# A helical minibinder against a Pseudomonadales phosphohydrolase

The target was a phosphohydrolase from Pseudomonadales. The site lay mostly on helices, chiefly one near the C terminus, with neighbouring helices and loops supplying a mixture of polar and nonpolar side chains.

Target sequence: MSWILTRSGRKFDLANPTADMVDPTDIAHSLSMQCRFNGHTRHYYSVAQHCYLVSDLVPTEYRLEALLHDATEAYVGDLVRPLKEGMRDFANSHSDECLYDLTERRVWIAICQRFDLEPVLPDCVRHADLVALATEKRDLMPEHPEPWPCLEGVEPNAVPIDPWQPSQAAIHYHGRLLELLATTHRRRSA

Starting minibinder, 63 residues: MSFLERYFASPQGKKKKRLMEKYKEIMSSYSDEEKNELFDELVEELDEVFAEMVDIIDEEFSK

A model of the two together, with the target as the first chain:
């Protein structure tokens, strides 16, 4: 079996994802139900709220890309970095590409086709993602003396995070997604 | 009238606005205990209207 049943009742084929399988309601629901950091934050904190925060940290014209930058996780889950790196190391030792990365890339292409997005994310979205990560570490994670190398030179956002429950996260994420889908001049439409 | 004007003036757009105002009222006016039950009903209504508005967006941008 290569497919999953989504919240809206859709069949989503992980082996061969297509744009017509992608539903904004499924993305909003799934991301709001998934905790960041494998659930090790002091309080529940969703992938949906993370994406919402990243969308606040970019110029207006890139907010849709920012909100959707982790939308693949609605279908492939949010794996912690050490697990993904271990999977990559194993695949590389056999002269292969990691199956998780290949699957995620295929899902991302289907999402981009569904919403008329370029698959390559803008640099400002990548930077905003790091700012969000630094902010999340400050506000939500236990203290630890060992620094995270990816955050070197990254200043967190000034506003503290107030973590949302799943229902709140769903409402905010889905509402912003609809607003951006209706109001953003996408590359193909322009 | 532009698409955005029609979109927000549609029955679905007006219902979304009303439900979002109700969300803000729940957030400001009720105890944490009361909020849980009110949110469950509100989320279901919002999900329905959001799905209808996705259909409206898709119809406009498929032309």
């Amino acid at each position: 079996m290569s497919w999953i049943l989504t919240r809206s009742g859709r069949k989503f084929d992980l082996a061969n994802p297509t744009a017509d399988m992608v539903d904004p309601t499924d993305i909003a629901h799934s991301l709001s139900m998934q905790c960041r950091f494998n659930g090790h934050t002091r309080h529940y904190y969703s992938v949906a709220q993370h994406c919402y925060l990243v969308s606040d940290l970019v110029p207006t014209e890139y907010r849709l890309e920012a909100l959707l930058h982790d939308a693949t996780e609605a279908y492939v889950g949010d794996l912690v970095r050490p697990l993904k790196e271990g999977m990559r190391d194993f695949a590389n030792s056999h002269s292969d590409e990691c199956l998780y990365d290949l699957t995620e890339r295929r899902v991302w292409i289907a999402i981009c086709q569904r919403f008329d997005l370029e698959p390559v994310l803008p640099d400002c979205v990548r930077h905003a993602d790091l700012v969000a990560l630094a902010t999340e570490k400050r506000d939500l994670m236990p203290e630890h003396p060992e620094p995270w190398p990816c955050l070197e030179g990254v200043e967190p956002n000034a506003v503290p995070i107030d973590p949302w429950q799943p229902s709140q996260a769903a409402i905010h994420y889905h509402g912003r997604l609809l607003e951006l889908l209706a109001t953003t001049h996408r590359r193909r439409s322009a | 009238m532009s698409f955005l004007e029609r979109y927000f003036a549609s029955p679905q757009g007006k219902k979304k606005k009303r439900l979002m105002e109700k969300y803000k009222e729940i957030m400001s006016s009720y105890s944490d205990e009361e909020k849980n039950e009110l949110f469950d009903e509100l989320v279901e209504e919002l999900d329905e209207v959001f799905a209808e508005m996705v259909d409206i967006i898709d119809e406009e941008f498929s032309k």

All structures and outcomes here were computed, and judgements of binding describe the predicted quality of an interface that no experiment has tested. The starting design could not be placed on the target with confidence. Each mutant was compared with its parent, the best design up to that point, and mutation positions always refer to the binder.

## The binder's third helix and its N-terminal helix

The first mutant changed D to L at position 58, and the modelled interface deteriorated. The mutation replaced a carboxylate late in the third helix with a hydrocarbon branch. Neither parent nor mutant had a reliable placement on the target, so no particular contact could account for the decline. The aspartate was kept.

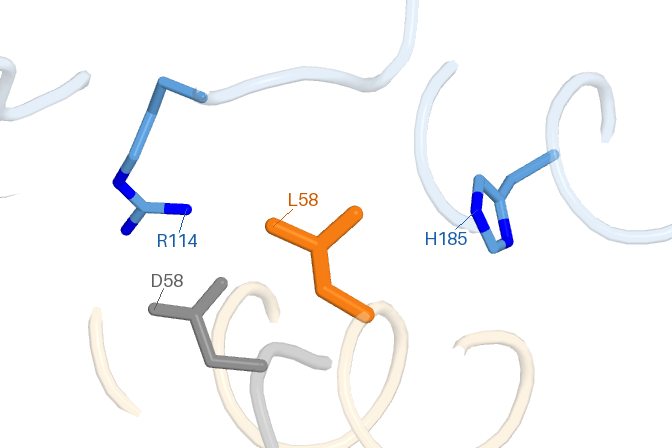
D to L at binder position 58 is shown with target R114 and H185, with the old side chain in gray, the new one in orange and target residues in blue. Only one of the repeated predictions is pictured each time, with dashes for its possible hydrogen bonds; some don't hold up in repeat predictions, and the text doesn't count them.

Changing F to K at position 61 left the modelled interface about the same. About a turn farther along the helix, an aromatic ring gave way to a flexible, positively charged chain. The binder's position remained uncertain with either residue, and the mutation was not carried forward.

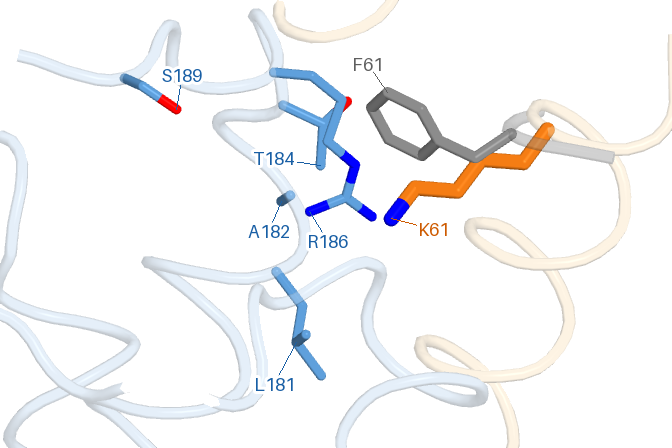
F to K at binder position 61 is shown with target L181, A182, T184, R186 and S189.

A double mutant combined F to Q at position 39 with L to V at position 46, and the modelled interface deteriorated. Both mutations reduced the nonpolar surface of the third helix, one by introducing an amide and the other by shortening a side chain. There were no dependable contacts to compare, and the effects of the two could not be separated. Both were dropped.

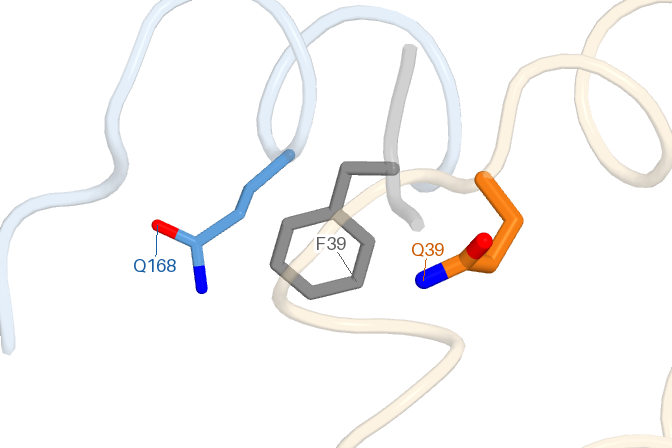
F to Q at binder position 39 is shown with target Q168.

With Y to M at position 7, in the first helix, the modelled interface was essentially unchanged. The methionine grazed target A182, whereas the parent had offered no trustworthy geometry for the tyrosine. So light a touch apparently added little, and the starting design remained the parent.

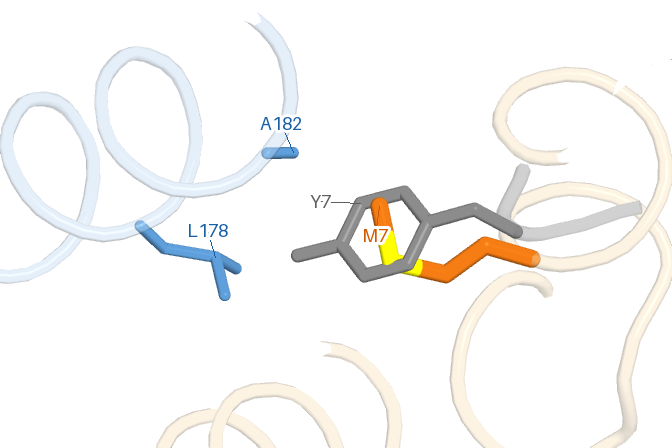
Y to M at binder position 7 is shown with target L178 and A182.

## The surface around target I171

The mutation of V to K at position 43 improved the modelled interface greatly. The previously unsettled binder now had a defined position, in which this third-helix lysine lay against target S167, A170 and I171 and formed a hydrogen bond to target H29. Lysine probably suited the spot because its methylene groups could cover the helix surface while its amine reached a polar partner beyond. Valine had neither the length nor a side-chain donor, and is also less favourable in a helix. This mutant became the parent.

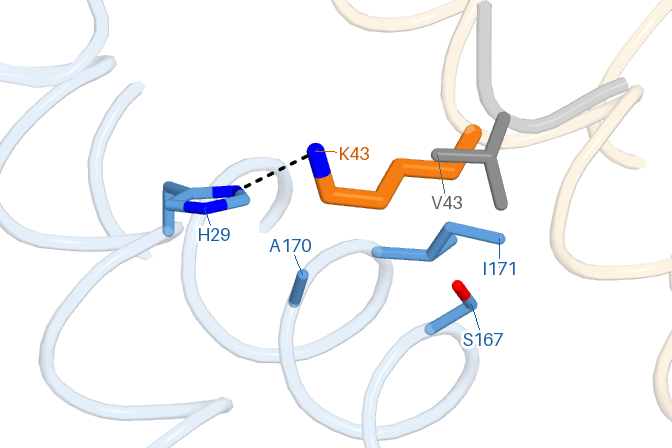
V to K at binder position 43 is shown with target H29, S167, A170 and I171.

When L to V at position 46 was tried alone, the modelled interface deteriorated sharply. Binder L46, a turn from the new lysine, had rested against target I171; with valine, the binder could no longer be placed reliably. The shorter, β-branched side chain may have failed to reach the isoleucine or unsettled its own helix. This agreed with the earlier double mutant, and leucine was retained.

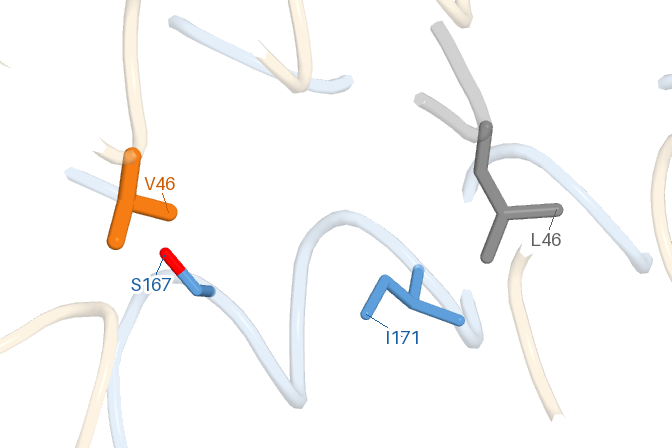
L to V at binder position 46 is shown with target S167 and I171, with the mutant laid onto the parent's pose.

The modelled interface improved with F to L at position 39. The phenylalanine had leaned on target Q168, while the leucine only brushed target S167, Q168 and I171. Elsewhere, binder Y23 gained packing against target Q168 and binder D47 gained a hydrogen bond to target H174, although binder V54 lost its contact with target L178. Removing the ring may have let the neighbouring residues settle more favourably. Whether glutamine could have done likewise remained unknown, since it had been tried only alongside valine at position 46. The leucine was carried forward.

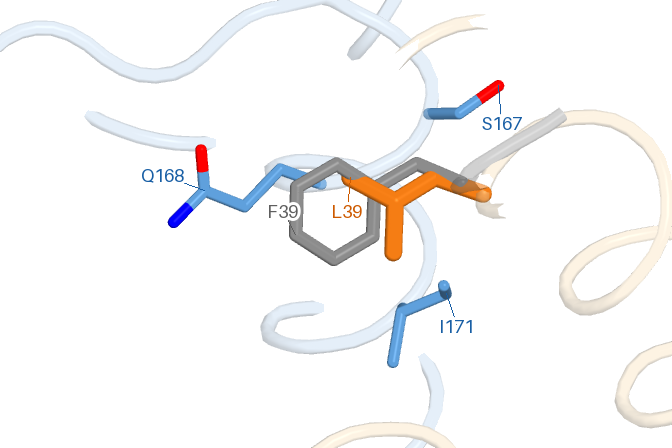
F to L at binder position 39 is shown with target S167, Q168 and I171.

## The binder's N-terminal segment and target A182

Changing Y to L at position 7 improved the modelled interface. Tyrosine had packed against target A182, and leucine made only a glancing contact there, but binder K16 in the second helix now lay against target L178. A compact side chain may have allowed this nearby surface to close up. Methionine had also removed the ring, without benefit, so either leucine's branched shape or the mutations acquired since then probably mattered. This mutant became the parent.

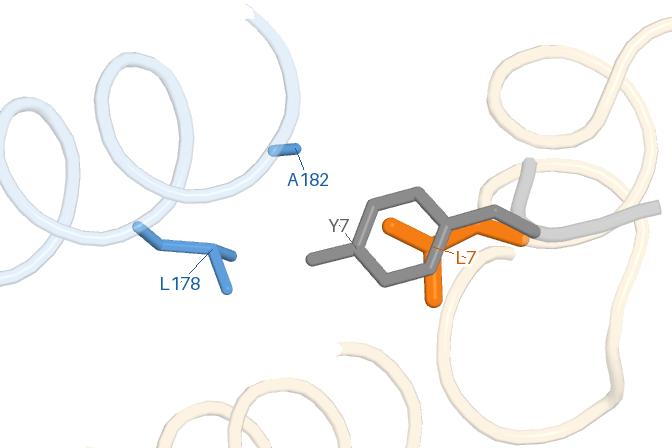
Y to L at binder position 7 is shown with target L178 and A182.

After the mutation of S to A at position 2, the modelled interface deteriorated severely. This residue sat in the loop before the first helix and had no persistent contact with the target in either form, so the contacts did not explain the result. Serine can cap the start of a helix through its hydroxyl, although that role was only a possibility here. The serine stayed.

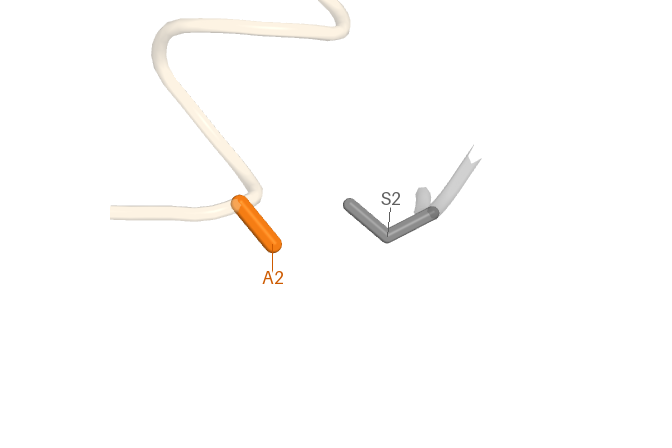
S to A at binder position 2 is shown with the parent laid onto the mutant's pose, with no target residue close enough to be drawn.

## Polar partners at target Q168, H172 and H29

The mutant with Y to F at position 23 showed a large deterioration of the modelled interface. From the second helix, the tyrosine had hydrogen-bonded to target Q168 and H172 while packing against both and against target I171. Phenylalanine preserved the ring but lacked the hydroxyl, and the binder lost its well-defined placement. The hydrogen bonds therefore seemed to fix the binder in a way that the ring alone could not. Tyrosine was kept.

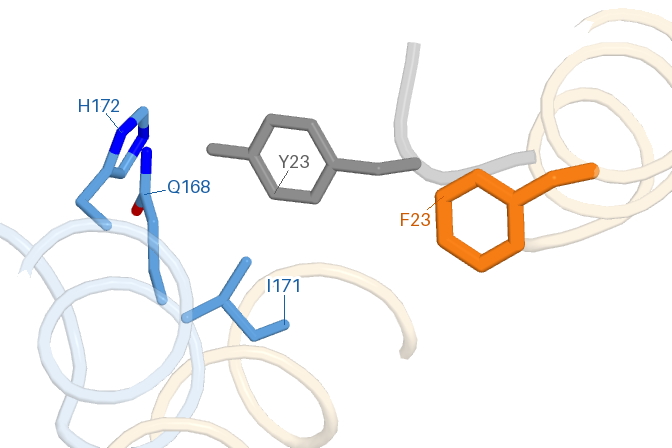
Y to F at binder position 23 is shown with target Q168, I171 and H172, with the mutant laid onto the parent's pose.

With K to H at position 43, the modelled interface deteriorated. Histidine still covered target S167, A170 and I171, but it hydrogen-bonded to target S167 in place of H29, and binder K16 lost its contact with target L178. Lysine was preferred even though its charge lay near the like charge of target R7. Together with the valine result, this suggested that reaching target H29 mattered beyond simply filling the space. The parent kept its lysine.

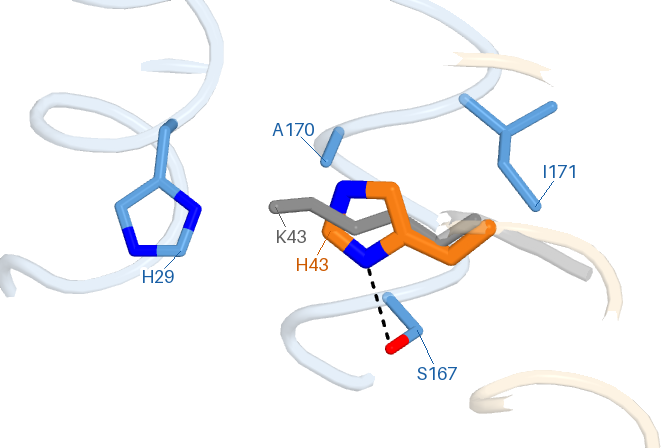
K to H at binder position 43 is shown with target H29, S167, A170 and I171.

## The target's C-terminal helix and adjoining loop

Exchanging I to L at position 57 made the modelled interface deteriorate steeply. Both isomers sat against target L181 and A182, so the local partners gave no explanation. Farther away, binder K16 lost target L178, and binder D47 lost both its packing on target T25 and its hydrogen bond to target H174. Moving the branch point of this third-helix side chain may have shifted how the whole binder was seated. Isoleucine was retained.

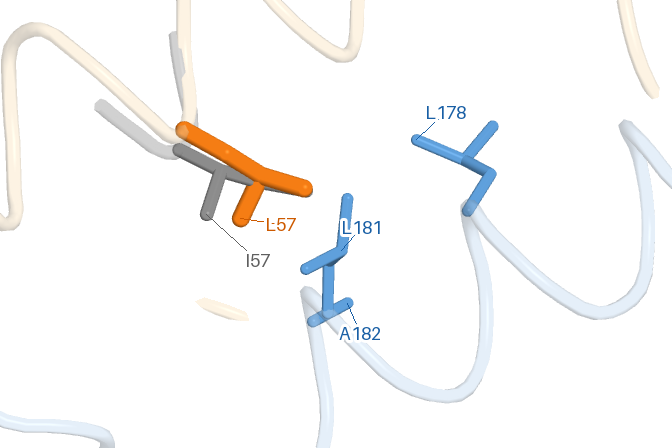
I to L at binder position 57 is shown with target L178, L181 and A182.

The modelled interface held about level with F to R at position 3, in the first helix. The phenylalanine had lain against target R186, whereas the arginine found no lasting partner. Binder F61 moved off target R186 and gained target A182, and binder K43 added packing against target H29. The gains and losses apparently balanced, and the mutation was not adopted.

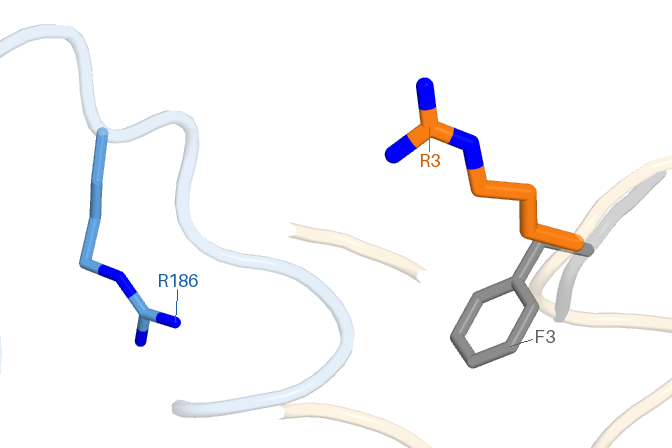
F to R at binder position 3 is shown with target R186.

Pairing F to Y at position 8 with F to R at position 61 improved the modelled interface. In the first helix, binder F8 had made no sustained contact, and the tyrosine just reached target E179. Binder F61 had rested on target H185 and R186; the arginine instead lay along target L181 and hydrogen-bonded to the backbone of target L181 and T184. Carbonyl groups left exposed at the end of a helix are natural partners for arginine, which offered a plausible explanation, but neither mutation was tested alone. Both were carried forward.

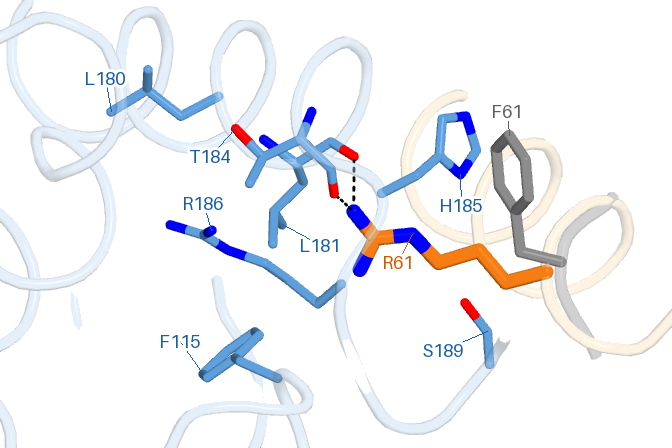
F to R at binder position 61 is shown with target residues including L181, T184, H185 and R186.

Combining R to K at position 6 with R to Y at position 61 made no appreciable difference to the modelled interface. Neither residue at position 6, in the first helix, engaged the target consistently. At position 61, tyrosine gave up the arginine's contacts but hydrogen-bonded to the backbone of target A182 and packed against target H185. This region thus seemed to accept more than one kind of donor, although the paired mutation limited that inference. The parent was kept.

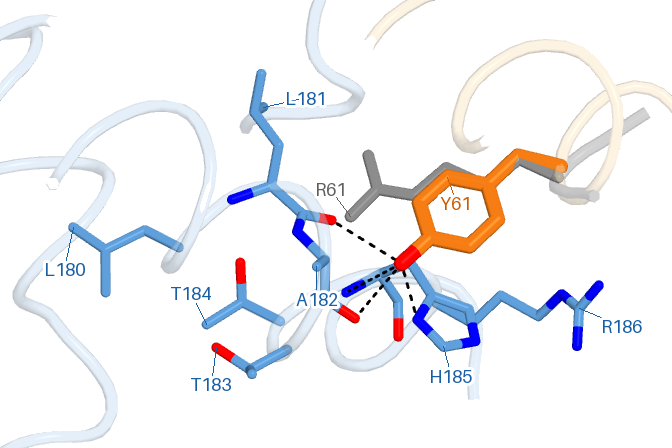
R to Y at binder position 61 is shown with target residues including L181, A182, T184 and H185.

## The interface as a whole

The best design carried Y to L at position 7, F to Y at position 8, F to L at position 39, V to K at position 43 and F to R at position 61. Its modelled interface had improved greatly over the start and was predicted with confidence.

Final sequence: MSFLERLYASPQGKKKKRLMEKYKEIMSSYSDEEKNELLDELKEELDEVFAEMVDIIDEERSK

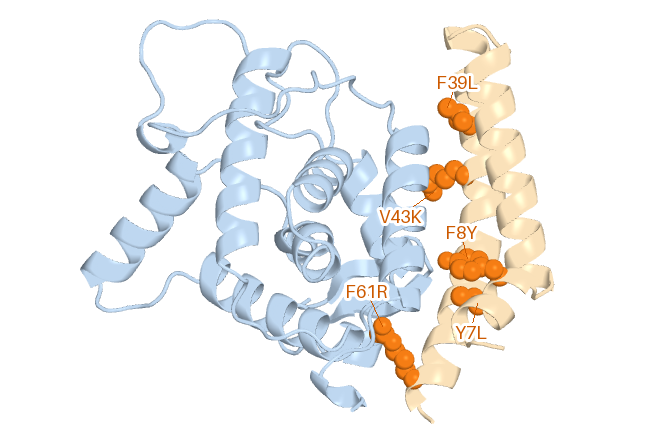
The whole final complex is shown with the target in pale blue, the binder in pale orange and the side chains that differ from the start as orange spheres.

The predictions favoured a binder that covered the target's C-terminal helix with nonpolar side chains. Binder M20 and L46 met target I171, binder F50 and M53 met target L178, and binder L4 and I57 met target A182. Acidic residues bordered this strip, with binder D40 and D47 hydrogen-bonding to target S167 and H174, and binder E44 and D58 forming salt bridges with target R7 and R114, respectively. Of these binder positions, only 46, 57 and 58 were probed by mutation.

The clearest predicted preferences at the interface were for a long hydrogen-bond donor, lysine, at position 43, a hydroxyl-bearing ring at 23, leucine at 46 and isoleucine at 57. Leucine was favoured over the original aromatic residues at 7 and 39, and a donor to the target backbone at 61 did well in the company of tyrosine at 8. The predictions argued against replacing binder S2 with alanine or D58 with leucine, and against assuming that a similar side chain would serve at 23, 43, 46 or 57, where reach, branching or a single hydroxyl appeared to decide the fit.